Researcher: The target is a CBS domain-containing protein: MLPQLEEIEKRRKSLDLSQKELAKMVGVSQSMIAKIETGRINPSYTKTKDIFDLFESLEKKRETKIGEILEGKVVGIQKNDTVSKATRIMNDTGYSQLPVFDGTRIVGSITEKTVLNQILVRKDPKQLSTVTVELIMEDAFPTVNEDTPITVISSLLQYSQAVLVTKKGHIRGIVTKADLLKFVSKH

The starting binder is a nanobody: QVQLVESGGGLVQAGGSLRLSCAASGYILSIEAMGWFRQAPGKEREGVAAMYMGDGFALYADSVKGRFTISRDKGKNTVYLQMDSLKPEDTATYYCAAVVETPDGEWTTQWGQGTQVTVSS

Backbone model:
């Protein structure tokens, strides 16, 4: 038994889809989606099933756990390392952000934006090669465990450039919006 | 008595290009880094691009990556900012800055007077 048609708008919005995006995915016009959602037309049984099958498929993808898609090692920097070392690491890896550690403890973060805004403006007139990361670092990235659904990760990435992933208290990985986009486009 | 002299600003249509230059001169022993900041009315000054002058390593704001290129003239204290695919939101006063070591052994950040870039839609 198919759900009621008035659920379409609610479920579309919960998946962060525009009417235009939904229309494209199910092969109809955006105008047709709008009319369906306002109750001005009833789609065929087949088209209705296509819409709800799409919702179920997308909702299932959003339940994927972040630990299932983690790749590679966490590349970070120590708080007493130089900013120059941090920028070299970001350049060599292509990463625009690094977690900052004190030993094994996460204490902050540093990004290309942080460095760019601070490299030419310093409080203490010392040579740039002596400026340590802790002098300019920002707050640590949000941390979640590996069993966290990717939808939660996606929400956190609206407010942070990265999310750290732990397993049993140890850092397992780092996730960016680009990493999630690769997963979505691949599946 | 360090001077940073900027040039290349102006008015351009969206999608167009401009090239800024900045030359540092005067009481200078060495320069570690040079770069560009911008400030639009009512907004905080933000970094646009910067370069370590020794090896030419460059940093960019996310908003300009792929559109702007910072470069240097080897053997001179000069950097350039090539600005392509300009957008109205790139409209700002652009300031050159440099981290300078003077012959006294003092380190300081020096700023240019700024040049206006206006991108019309």
């Amino acid at each position: 038994m198919l759900p009621q048609l008035e659920e379409i708008e609610k479920r579309r919005k919960s998946l962060d889809l525009s009417q235009k995006e939904l229309a494209k995915m199910v092969g109809v016009s955006q105008s047709m989606i709008a009319k369906i959602e306002t109750g001005r037309i009833n789609p065929s049984y087949t088209k209705t099933k296509d819409i709800f099958d799409l919702f179920e498929s997308l909702e299932k993808k959003r339940e994927t756990k972040i630990g299932e898609i983690l790749e590679g090692k966490v590349v970070g920097i120590q708080k007493n390392d130089t900013v120059s070392k941090a920028t070299r690491i970001m350049n060599d890896t292509g990463y625009s952000q690094l977690p900052v550690f004190d030993g094994t403890r996460i204490v902050g973060s540093i990004t290309e934006k942080t460095v760019l805004n601070q490299i030419l403006v310093r409080k203490d007139p010392k040579q740039l090669s002596t400026v340590t990361v802790e002098l300019i670092m920002e707050d640590a990235f949000p941390t979640v465990n590996e069993d966290t659904p990717i939808t939660v990760i996606s929400s956190l990435l609206q407010y942070s450039q990265a999310v750290l992933v732990t397993k049993k208290g140890h850092i397992r990985g780092i996730v960016t919006k680009a990493d999630l986009l690769k997963f979505v486009s691949k599946h | 008595q360090v001077q940073l002299v900027e040039s290349g600003g102006g008015l351009v249509q969206a999608g167009g290009s401009l090239r800024l230059s900045c030359a540092a001169s005067g009481y200078i022993l060495s320069i570690e880094a040079m770069g560009w900041f911008r400030q639009a009315p009512g907004k905080e000054r933000e970094g646009v691009a910067a370069m370590y002058m020794g090896d030419g390593f460059a940093l960019y704001a996310d908003s300009v990556k792929g559109r702007f290129t910072i470069s240097r003239d080897k053997g001179k204290n000069t950097v350039y900012l090539q600005m392509d695919s300009l957008k109205p939101e790139d409209t700002a006063t652009y300031y050159c800055a440099a981290v300078v070591e003077t012959p006294d052994g003092e380190w300081t950040t020096q700023w240019g007077q700024g040049t206006q870039v206006t991108v019309s839609s």

Where do they meet?

Modeller: The structures and binding effects described here are all computed, not measured. Numbering is sequential along each chain, not an antibody scheme. The binder covers a largely helical target patch, where hydrophobic V115, I119, L120 and L128 are bordered by polar T87, N91 and Q127 and charged R88 and E112. Its framework and all three CDR loops take part. Each step modifies the reference, meaning the best design so far.

Researcher: What does Y52G+F57H do in CDR2?

Modeller: It is predicted to be very harmful. Binder Y52 rests against target I119 and L128, and binder F57 against target T87 and N91. Glycine removes one ring and histidine makes the other more polar. No reliable pose emerges, plausibly because too much hydrophobic surface is gone.

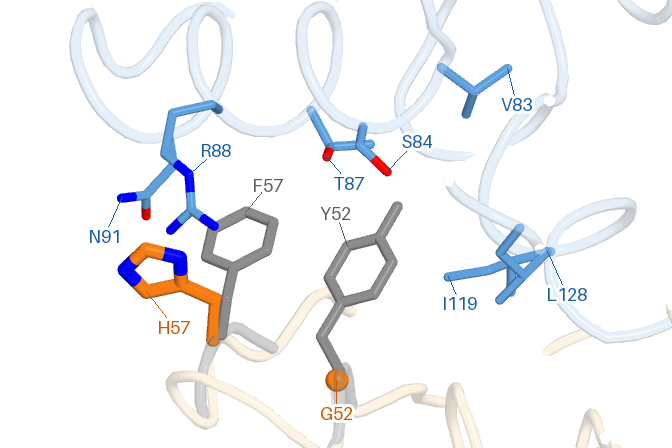
Y52G+F57H on the earlier pose near target T87, N91, I119 and L128, with old side chains gray, new ones orange and target residues blue. Only one of the repeated predictions is pictured each time, with dashes for its possible hydrogen bonds; some don't hold up in repeat predictions, and the text doesn't count them.

Researcher: And E32M+Y52V?

Modeller: This pair is also predicted to be very harmful. In CDR1, E32 hydrogen-bonds to the backbone of target L128, a role methionine suits poorly, and valine lacks tyrosine's reach. Either loss could explain why the binder cannot be placed with confidence.

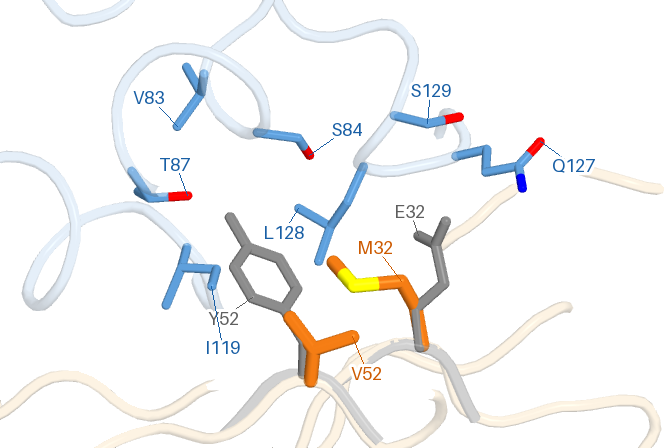
E32M+Y52V on the earlier pose, near target I119, Q127 and L128.

Researcher: How does F57L+L59I fare?

Modeller: It is predicted to be helpful and becomes the reference. Binder L57 keeps target T87 and N91 and adds R88, while binder I59 keeps target T87 and V115 and adds E112 and L116. Binder Y52 also gains target S84. These aliphatic shapes may fit the helices more closely, though neither substitution can be credited alone.

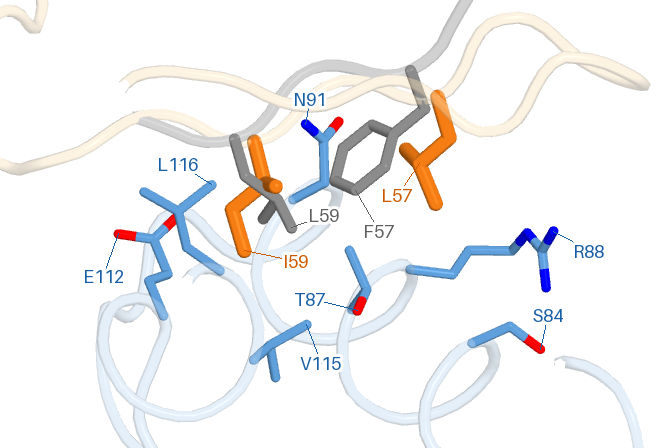
F57L+L59I with target T87, R88, N91, E112, V115 and L116.

Researcher: What about D55N+L57I?

Modeller: The prediction is that it is harmful. Neutral asparagine cannot keep binder D55's salt bridge to target R88. The pose changes, with N55 hydrogen-bonding to target E112 and I57 lying against target E112 and K113. The charge pair may have helped orient CDR2.

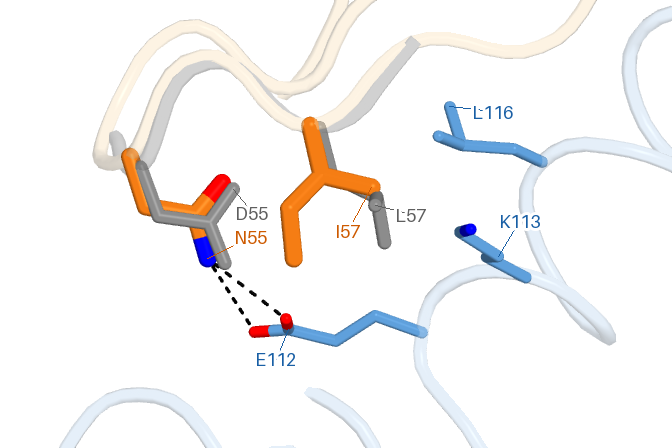
D55N+L57I near target E112 and K113, with the old binder laid onto the new pose.

Researcher: And Y52R+V99P?

Modeller: That is predicted to be very harmful. Binder Y52 touches target S84, T87, I119 and L128. Arginine instead hydrogen-bonds to target S84 and brings positive charge near target R88, probably trading packing for repulsion. In CDR3, proline keeps valine's contact with target L120 and adds P125.

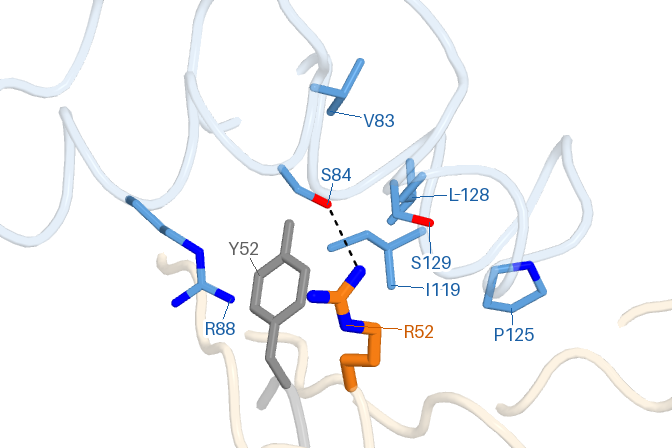
Y52R with target S84, R88, I119 and L128.

Researcher: What comes of E32V+W107S?

Modeller: This step is predicted to be harmful. Valine cannot make binder E32's hydrogen bonds to target Q127, L128 and S129. In CDR3, W107 lies along target P125, K126 and Q127, a stretch serine seems too small to cover. In the altered pose, V32 meets target T87 and S107 only grazes the surface.

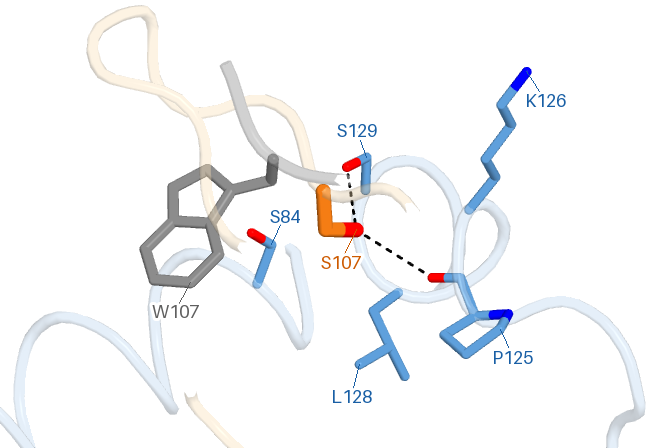
W107S near target P125, K126 and L128, with the old binder laid onto the new pose.

Researcher: How about A97L+W107L in CDR3?

Modeller: It too is predicted to be harmful. The binder repositions, so residue 97 moves from target L120 to P125, and residue 107 from the target's P125–Q127 loop to S84. Leucine may be too bulky at the first position or a poor replacement for a broad ring at the second.

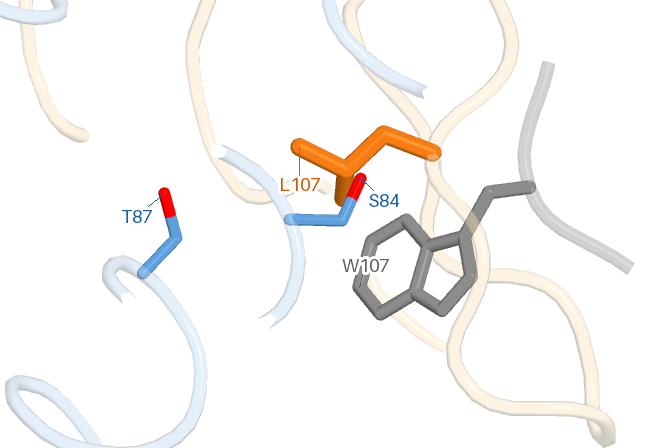
W107L near target S84 and T87, with the old binder laid onto the new pose.

Researcher: And M34W+A58T?

Modeller: The predicted effect is harmful. Binder residue 34, in CDR1, only brushes target L120 with either side chain. In CDR2, T58 gains a backbone hydrogen bond to target N91, but Y52 loses its bond to target T87, and binder A97 and V99 leave target L120. The added bulk may disturb the loops indirectly.

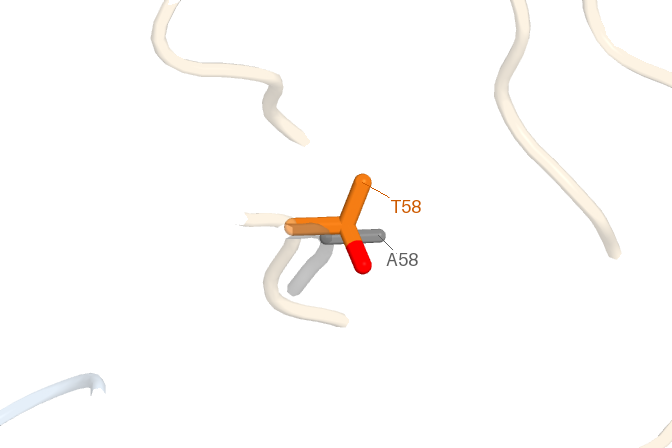
A58T, with no target residue close enough to be drawn.

Researcher: What does A50D+Y52V do?

Modeller: It is predicted to be very harmful, leaving no trustworthy pose. In CDR2, A50 sits at the edge of contact with target L116, I119 and L120. Burying aspartate there is probably costly, and valine again removes the ring at binder position 52.

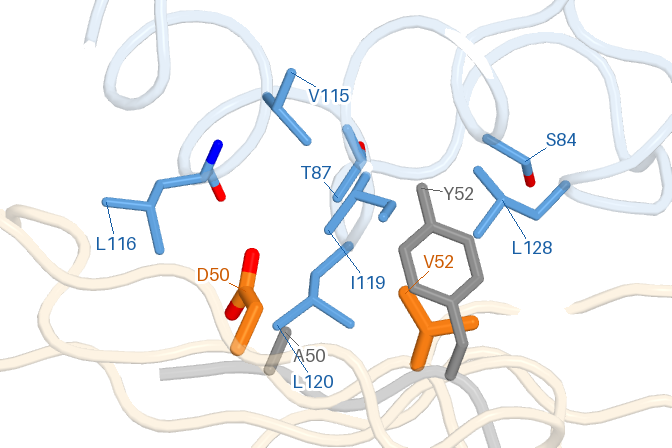
A50D+Y52V with target T87, L116, I119, L120 and L128.

Researcher: And E32D+Y52W?

Modeller: This pair is predicted to be helpful and is carried forward. Binder W52 retains tyrosine's hydrogen bond to target T87 and contact with L128, exchanging target S84 and I119 for V83, V115 and S129. Binder D32 keeps glutamate's hydrogen bonds and adds one to the side chain of target S129. A larger ring and a shorter acid may fit well together, although binder G47 loses its bond to target N117.

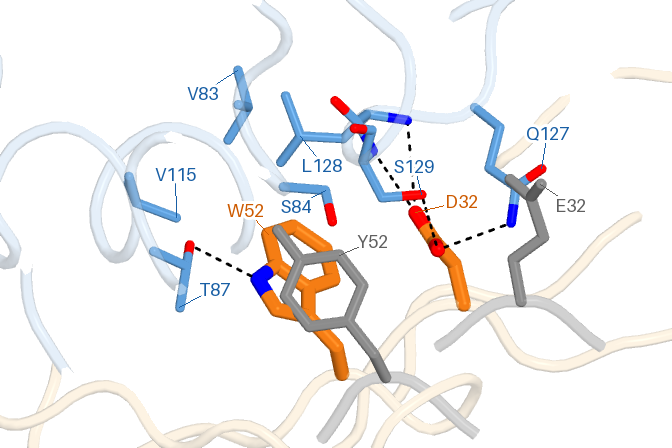
E32D+Y52W with target V83, T87, V115, Q127, L128 and S129.

Researcher: How does L57D+E106H fare?

Modeller: It is predicted to be very harmful. Binder L57's packing against target T87, R88 and N91 gives way to a different pose, with aspartate near the like charge of target E112. In CDR3, E106 touches target K123 and D124, whereas histidine finds no lasting partner. Both losses may contribute.

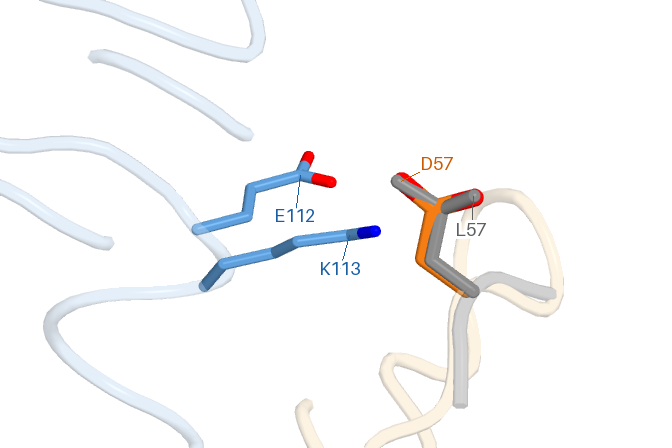
L57D near target E112 and K113, with the old binder laid onto the new pose.

Researcher: What about A58S+I59T?

Modeller: This is predicted to be harmless, essentially neutral, so the reference stands. Binder S58 keeps the backbone bond to target N91. Binder T59 still touches target E112 and L116, dropping V115 but hydrogen-bonding to E112. Those bonds may offset the lost packing, which includes contacts by binder L57 and E106.

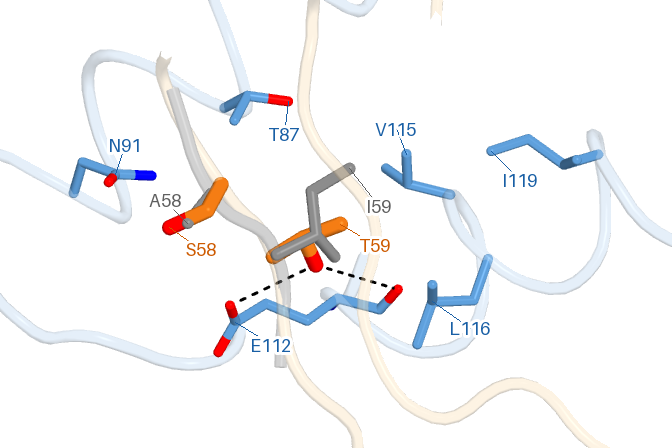
A58S+I59T with target N91, E112, V115 and L116.

Researcher: And D32S+A50N?

Modeller: The step is predicted to be very harmful. Binder D32's hydrogen bonds to target Q127, L128 and S129 disappear, and in a new pose serine merely skims target T87 and N91. Binder N50 presses on target L120, where a polar amide probably fits worse than the small alanine it replaces.

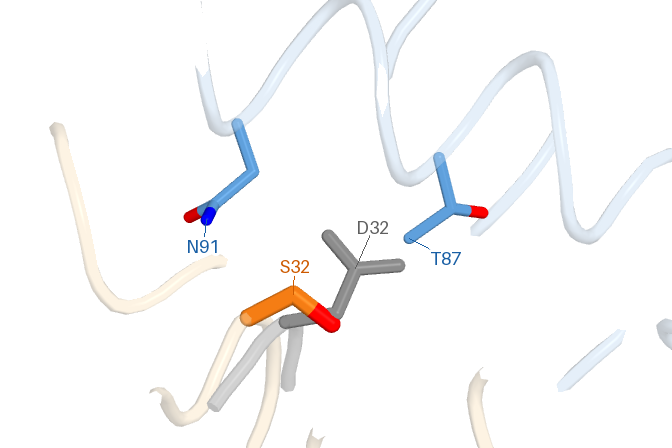
D32S near target T87 and N91, with the old binder laid onto the new pose.

Researcher: What comes of A50E+W107M?

Modeller: Together they are predicted to be very harmful. Binder E50 puts a charge against target L116 and L120, a likely penalty. Methionine still touches target K126 and Q127, but W107's backbone bond to target D124 is absent. Binder D32 also loses its bonds to target Q127 and S129.

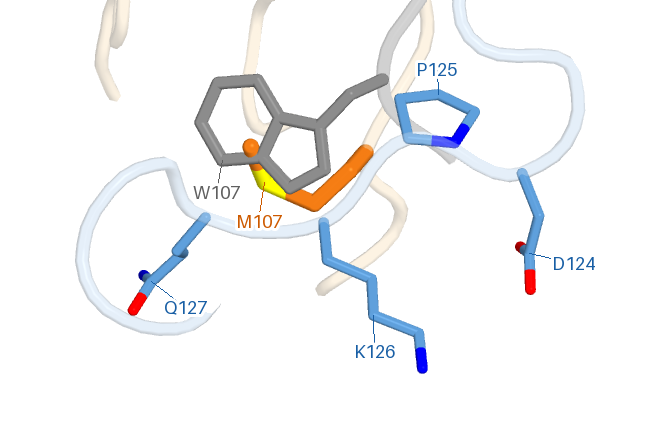
W107M with target D124, P125, K126 and Q127.

Researcher: How about D55G+A58T?

Modeller: Again the predicted effect is very harmful. Glycine removes the salt bridge to target R88 and may loosen CDR2. The binder settles elsewhere, with T58 only just reaching target L116 instead of bonding through its backbone to target N91.

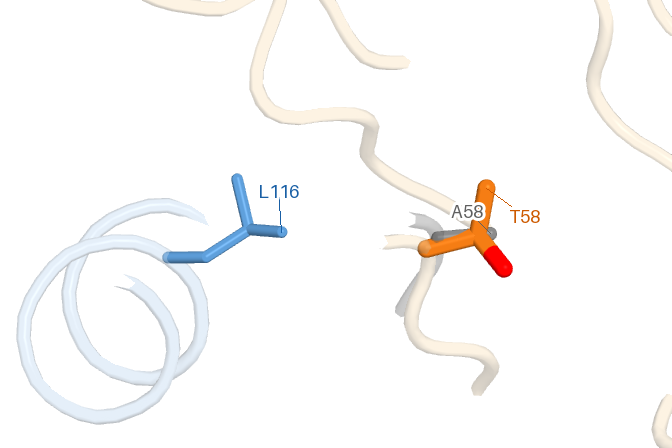
A58T near target L116, with the old binder laid onto the new pose.

Researcher: And I59L+E106N?

Modeller: It is predicted to be helpful, giving a new reference. The restored binder L59 adds target T87 to E112, V115 and L116, and binder D55 gains a hydrogen bond to target S84. Binder N106 touches target K123 and D124 as glutamate does. Removing a negative charge beside D124 might help, but the contacts do not settle that.

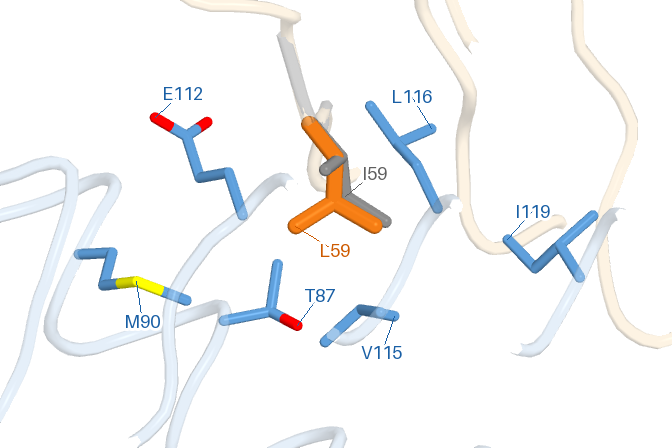
I59L with target T87, E112, V115 and L116.

Researcher: What does W52H+L59I do?

Modeller: It is predicted to be very harmful. Of tryptophan's partners, histidine keeps only target L128, and binder D32 loses its bonds to target Q127 and S129. Binder I59 touches the same residues as leucine, so the smaller ring is the likelier cause.

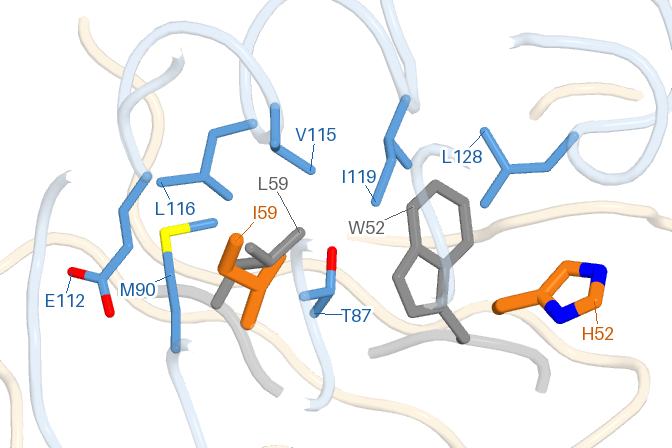
W52H+L59I with target T87, E112, V115, L116 and L128.

Researcher: Which design is best overall?

Modeller: The one carrying E32D+Y52W+F57L+E106N, predicted to be far better than the start: QVQLVESGGGLVQAGGSLRLSCAASGYILSIDAMGWFRQAPGKEREGVAAMWMGDGLALYADSVKGRFTISRDKGKNTVYLQMDSLKPEDTATYYCAAVVETPDGNWTTQWGQGTQVTVSS

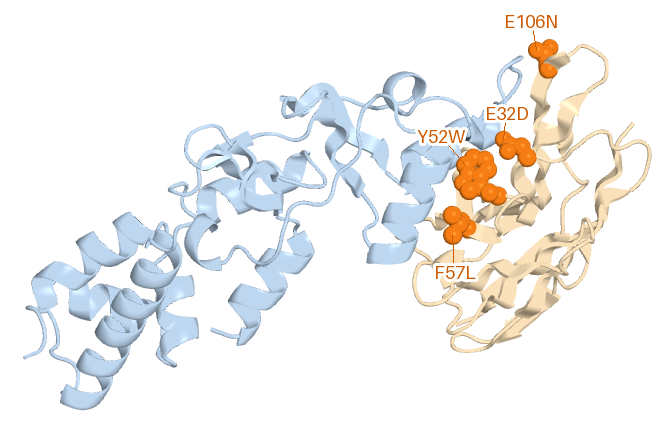
The final complex, target pale blue and binder pale orange, with side chains that differ from the start as orange spheres.

Researcher: What does this target want from a binder?

Modeller: The substitutions come in pairs, so individual preferences are inferred. The predictions favor a large aromatic at binder position 52, especially tryptophan against target V83, T87, V115 and L128, and an acid at 32 to hydrogen-bond with target Q127–S129. Along the target's helices they favor binder D55, L57 and L59, with some tolerance at 59. Along its K123–Q127 loop they favor binder N106 and W107, while framework F37 and W111 cover target L120.

They disfavor a smaller or positively charged residue at binder position 52, acids or amides replacing A50 beside the hydrophobic patch, polar residues at 57, and losing the acids at 32 and 55 or the broad ring at 107.